A glutamate, on a helix beside a leucine and a tyrosine, marks the binding site on the target, a bacterial NADH:ubiquinone oxidoreductase 30 kDa subunit domain-containing protein. The binder is a helical miniprotein of 88 residues. All complexes described here are modeled, and their binding outcomes are predictions rather than measurements.

Target sequence: MNRDELAKYLLDKFPDTLELLETGKAEPFFLLKKPDGLVEFCRAIRDDVELRMDYLCQMCGVDTGENFEVVYSVASVKKRYRFDFKFPLPYNKAEIDSVQTVWAGANWFERETWELYGINVRNHGNLTRFLLPDNWDQGFPMRKDWDAPDFKRLPEV

Starting binder: SKKTPEEVLEIAKKTFEELEEEMMVSEEEEKEAEEAFEKVEEIYKAYVKGEIRTAKEMKDEMFKVMEKVGPRNYMILFRIAVIFLLYH

Folding the sequences together gives this model.
Amino acid sequence: MNRDELAKYLLDKFPDTLELLETGKAEPFFLLKKPDGLVEFCRAIRDDVELRMDYLCQMCGVDTGENFEVVYSVASVKKRYRFDFKFPLPYNKAEIDSVQTVWAGANWFERETWELYGINVRNHGNLTRFLLPDNWDQGFPMRKDWDAPDFKRLPEV
Amino acid sequence: SKKTPEEVLEIAKKTFEELEEEMMVSEEEEKEAEEAFEKVEEIYKAYVKGEIRTAKEMKDEMFKVMEKVGPRNYMILFRIAVIFLLYH
Repeated sequence: MNRDELAKYLLDKFPDTLELLETGKAEPFFLLKKPDGLVEFCRAIRDDVELRMDYLCQMCGVDTGENFEVVYSVASVKKRYRFDFKFPLPYNKAEIDSVQTVWAGANWFERETWELYGINVRNHGNLTRFLLPDNWDQGFPMRKDWDAPDFKRLPEV
Repeated sequence: SKKTPEEVLEIAKKTFEELEEEMMVSEEEEKEAEEAFEKVEEIYKAYVKGEIRTAKEMKDEMFKVMEKVGPRNYMILFRIAVIFLLYH
């Protein structure tokens, strides 16, 4: 399937779950309308015989200034398909389900998302720092409201 | 113990090139990403020179560049911005 056929297939297969976002000439990009069904959706696209989306290329958080978003980039290695999807998270309910049971590679991206934004990852099992220094106490550096003007200075004795 | 700006730029460039391949970007996306990466690099250099005064200002300027690109390139540049923020 070409990119237009892939987008049509995904919309026909998941009509209540996906909304196609305008991205010009890019690969398909969707809003996931039902984030509580994230794991079920991810498993469905992985196991669908026409899709075989078996590779999580990337996952990251976004702070829009009004809410968080989480963005996923997925691919089929065999079929050479790729598409992206996102969903919003309210700041006061910033949590997602882990998709490790679908793609083992999600583990590190989910830890990064937690460490940099403070978005909780349910059922992850190992949310510990690995990017920031061990004694980091300056909050979540990728949030828009983060402010550390003395960030490059270390305290003196 | 601290990395020099030159070492940080080298890490960022190597990481950028690896991510373009890993993310399976198209030729169009590659051109967009390369233009955006150059702008993000110049923002980091401006911070190193003191023309941008705070890490927050540097981050905010980088995100203005990133918000104009497609989602895969956003994800690539996100990791570059993290490198510049954490190693500055």

The binder lays its fourth helix across the target's strands and toward that glutamate, Glu112, while its third helix meets a target loop. Each mutant is made from and compared with the working design, the best binder so far.

Methionine in place of Lys59, leucine in place of Tyr74, methionine in place of Arg79 and glutamate in place of Leu85 seem to diminish predicted affinity greatly. The mutant cannot be placed reliably, so only the old contacts offer clues. Lys59 hydrogen-bonds to target backbone, Arg79 pairs with target Glu112, and Tyr74 and Leu85 cover nonpolar patches. Methionine can reproduce neither polar interaction.

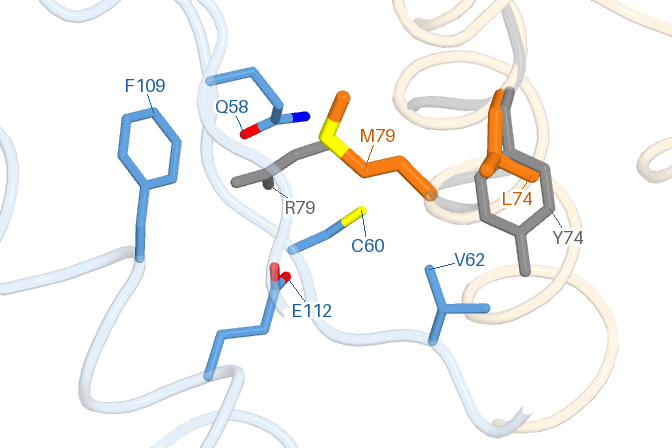
Met79 and Leu74, laid onto the earlier pose near target Glu112 and Val62, with old side chains gray, new ones orange and target residues blue. These views use one predicted model apiece and draw its polar contacts as dashes; the description keeps to bonds found in a majority of the models.

With arginine in place of both Met24 and Lys56, the binder is predicted to hold the target more loosely. Arg56 gains a salt bridge to target Asp147. In the loop after the binder's first helix, however, Arg24 loses a backbone hydrogen bond to target Arg82 and approaches target Arg80, whose like charge probably repels it.

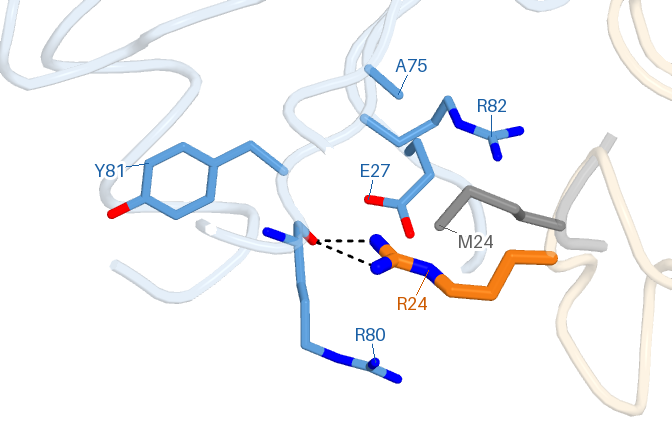
Arginine in place of Met24, near target Arg80 and Arg82.

Valine in place of Pro71, at the start of the fourth helix, favors modeled binding. It touches target Phe29 and Asp84 as proline does, while binder Met75 gains contact with target Met59. A subtle reseating of the helix may be responsible. Val71 enters the working design.

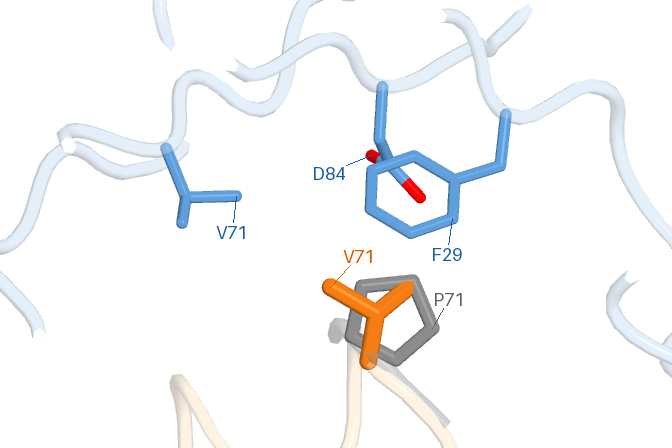
Valine in place of Pro71, near target Phe29 and Asp84.

Leucine in place of Lys56 and glutamate in place of Gly70 appear to lower computed affinity. Leu56 rests on target Trp146, which lysine only grazes, and Glu70 reaches target Lys25 from a previously unengaged position. These added contacts do not explain the loss.

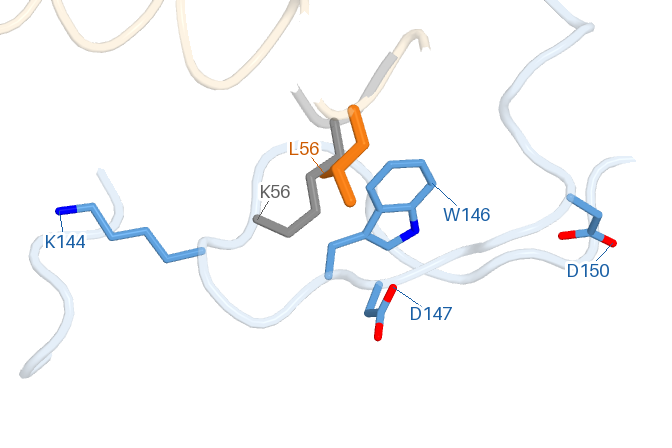
Leucine in place of Lys56, near target Trp146 and Asp147.

With arginine in place of Gly70 and lysine in place of Arg79, the predicted grip is looser than the working design's. Arg70 scarcely reaches the target. Lys79 keeps the salt bridge to target Glu112 and the hydrogen bond to target Gln58, but loses arginine's bond to the backbone of target Met59. Binder Met24 also loses its backbone bond, so the cause is uncertain.

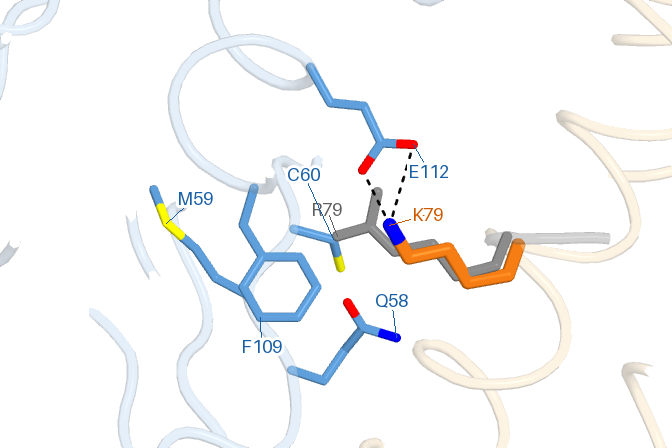
Lysine in place of Arg79, near target Gln58, Met59 and Glu112.

Valine in place of Glu22, leucine in place of Phe63, tyrosine in place of Met75 and glutamine in place of Arg79 together disfavor modeled binding. Leu63 loses touch with target Met142, Tyr75 gives up much of methionine's reach across the strands, and Gln79 reduces the salt bridge with target Glu112 to a hydrogen bond. Any of these could contribute.

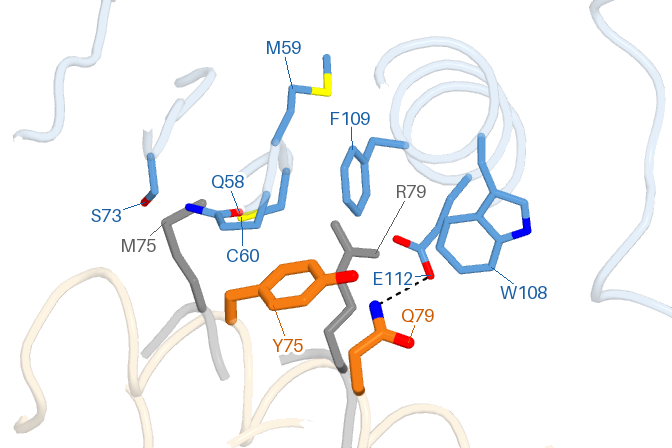
Binder Tyr75 and Gln79, near target Gln58, Phe109 and Glu112.

Arginine in place of both Lys59 and Gly70 seems to cut predicted affinity sharply. Arg59 keeps lysine's bonds to the backbone of target Pro141 and Arg143 and adds contact with target Trp146, while Arg70 merely brushes target Ala26. The cost may lie elsewhere, since binder Met23 and Met24 lose contacts along the strands.

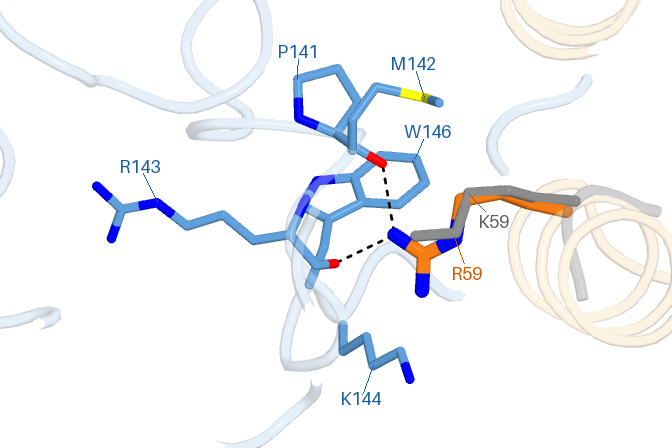
Arginine in place of Lys59, near target Pro141, Arg143 and Trp146.

With arginine in place of both Lys59 and Gly70, asparagine in place of Phe78 and lysine in place of Arg79, the binder is expected to hold on more tightly. Asn78 trades most of phenylalanine's nonpolar contacts for a hydrogen bond to target Tyr117. Arg70 pairs with target Glu22, Lys79 pairs with target Glu112, and Arg59 still holds the target loop. The three basic residues have fared poorly in pairs, which suggests that they depend on their setting, although Asn78 is not tested alone. All four changes are carried forward.

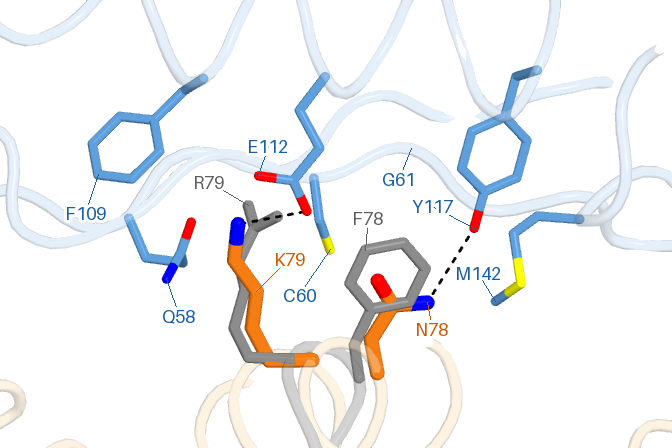
Binder Asn78 and Lys79, near target Tyr117 and Glu112.

Tryptophan in place of Glu29 and leucine in place of the binder's Val71 strongly disfavor computed binding. Trp29 settles against target Ala26, which glutamate only skims, and Leu71 touches the target's own Val71 as well as its Phe29. The extra bulk may fit poorly, but the contacts give no clear cause.

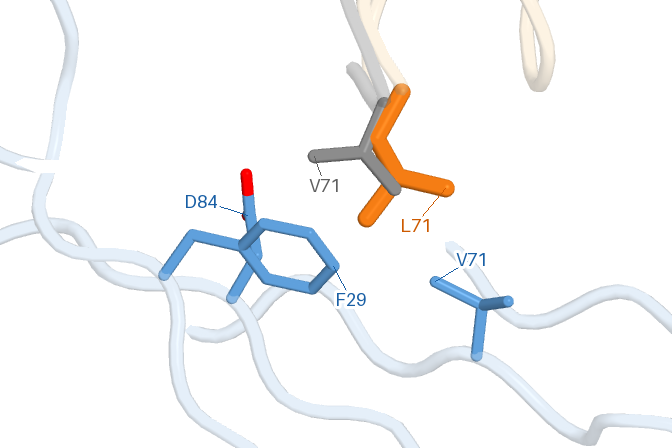
Leucine in place of binder Val71, near target Phe29, Val71 and Asp84.

Valine in place of Arg70, aspartate in place of Arg72, asparagine in place of Lys79 and phenylalanine in place of Leu86 appear to reduce predicted affinity. Val70 and Asn79 forfeit salt bridges, and Phe86 shifts from target Leu131 toward target Pro141. Asp72 pairs with target Arg82 but lies near target Asp84, exchanging one like-charge neighbor for another. The lost ion pairs are a plausible cause.

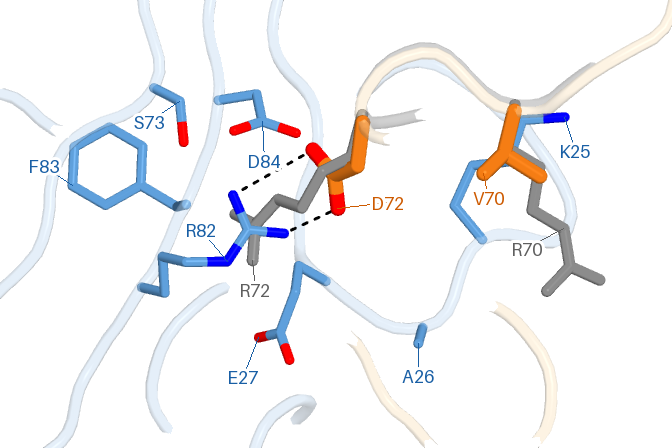
Binder Asp72 and Val70, near target Lys25, Arg82 and Asp84.

With tryptophan in place of Tyr74 and alanine in place of Lys79, the modeled hold is far looser. The larger ring covers target Cys60 as well as target Val62, but alanine cannot pair with target Glu112, and binder Asn78 loses its hydrogen bond. The polar losses probably outweigh the added packing.

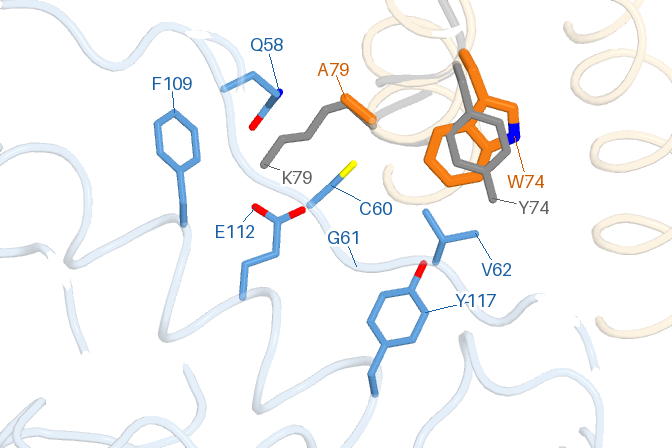
Binder Trp74 and Ala79, near target Cys60, Val62 and Glu112.

Lysine in place of Glu20 and leucine in place of Val25 favor predicted binding. Neither residue at position 20 engages the target, and Leu25 only grazes target Arg82. The benefit may be indirect, as binder Met24 now meets target Ala75 and binder Glu29 regains a salt bridge to target Arg82. Both changes join the working design.

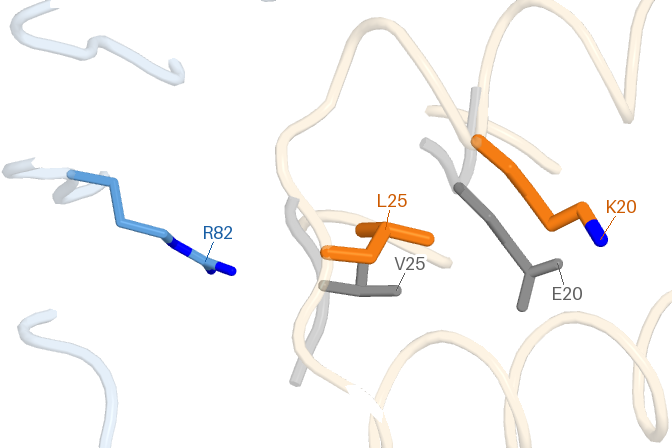
Binder Leu25 and Lys20, shown with target Arg82.

Valine in place of Leu25 and leucine in place of Lys79 seem to weaken computed affinity severely. Position 25 stays at the fringe of the interface, whereas Leu79 gives up the salt bridge to target Glu112. A carboxylate left facing hydrocarbon is the likelier cause, though the reversion may share in it.

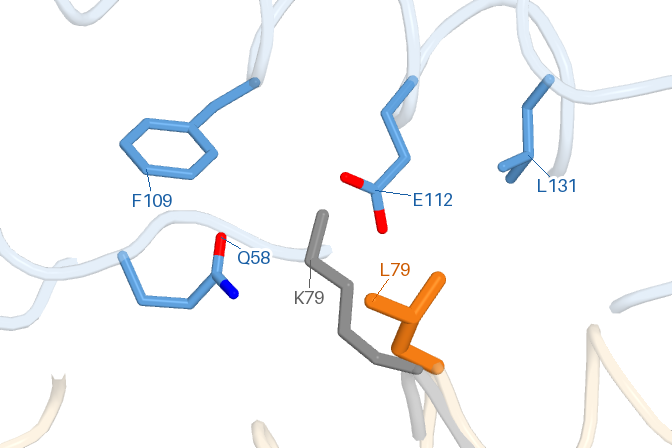
Leucine in place of Lys79, near target Gln58 and Glu112.

With tyrosine in place of Arg72, the binder is predicted to hold on about as tightly as before. Arginine's salt bridge to target Asp84 and its bonds to target backbone give way to contact with target Ala26. Relief of repulsion from target Arg82 may compensate. The working design keeps Arg72.

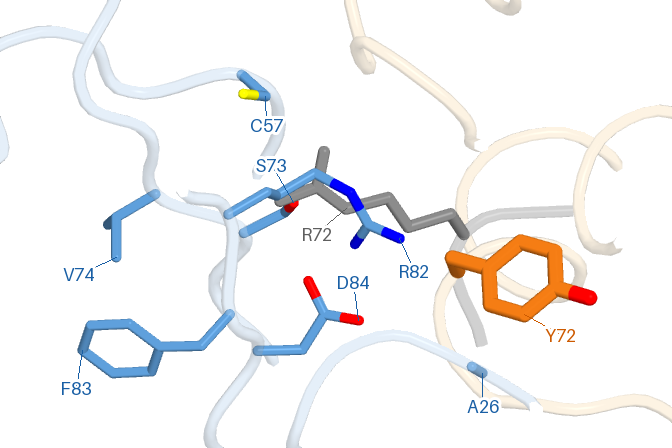
Tyrosine in place of Arg72, near target Ala26, Arg82 and Asp84.

Phenylalanine in place of Met75, on the fourth helix, heavily disfavors modeled binding. The ring touches all of methionine's target partners (Gln58, Met59, Cys60, Val71 and Ser73) and adds target Tyr72. Shape probably matters here, since a flexible thioether chain can follow a surface that a rigid ring cannot.

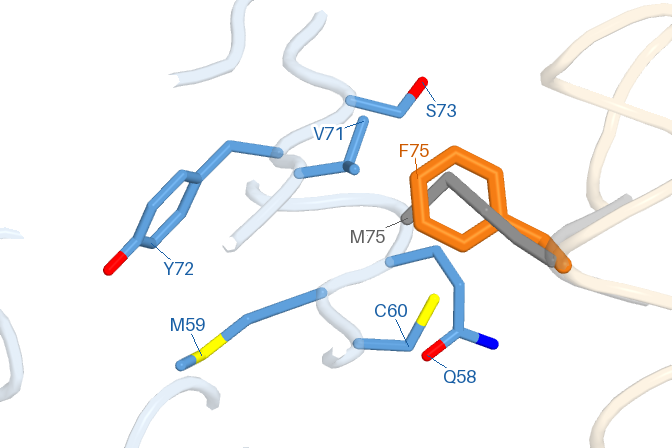
Phenylalanine in place of Met75, near target Gln58, Cys60 and Ser73.

Leucine in place of both Tyr47 and His88, valine in place of Tyr74 and asparagine in place of Lys79 appear to diminish predicted affinity greatly. Leu88 keeps contact with target Phe151, and Leu47 loses only a glancing one. The shorter Val74 and Asn79 withdraw from target Val62 and Glu112, respectively, which more plausibly explains the decline.

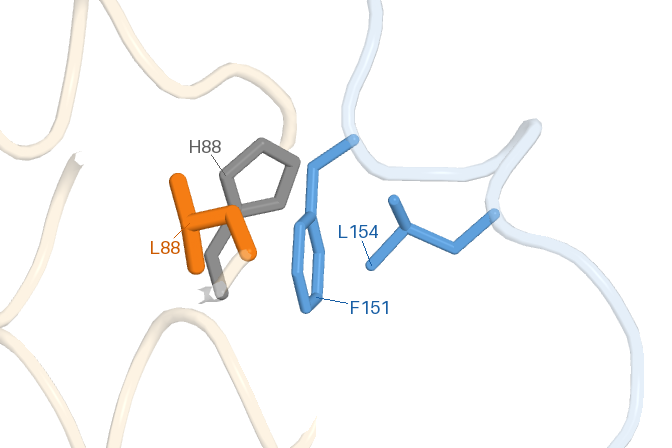
Leucine in place of His88, near target Phe151 and Leu154.

The best design overall carries Lys20, Leu25, Arg59, Arg70, Val71, Asn78 and Lys79. Its interface is modeled with confidence, and it is predicted to bind far better than the starting binder.

Final binder: SKKTPEEVLEIAKKTFEELKEEMMLSEEEEKEAEEAFEKVEEIYKAYVKGEIRTAKEMRDEMFKVMEKVRVRNYMILNKIAVIFLLYH

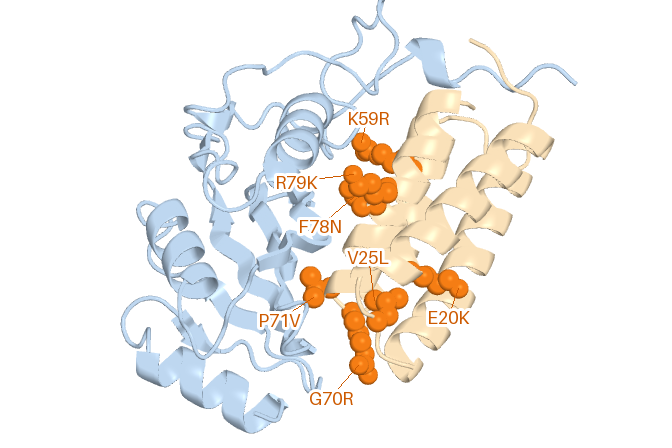
The final complex, with the target pale blue, the binder pale orange and side chains that differ from the start as orange spheres.

The predictions favor a binder whose fourth helix carries the interface, with flexible methionine at position 75 against the strands, valine at 71 against target Phe29, and a positive charge at 79 facing target Glu112. Every mutant lacking that charge fares worse, although each has other changes too. Tyr74, Val82, Leu85 and Leu86 supply the binder's surrounding packing, and its Asn78, bonded to target Tyr117, is favored in company with its Arg59, Arg70 and Lys79.

On the flanks, the favored designs keep a basic residue at binder position 59 to bond with the target loop, and a backbone bond from the end of the first helix or the adjoining loop to target Arg82. Binder position 72 tolerates tyrosine despite arginine's extensive contacts. The predictions discourage an aromatic ring at 75 and a neutral residue at 79 and, less certainly, a positive charge at 24 or added bulk at 29 and 71 together.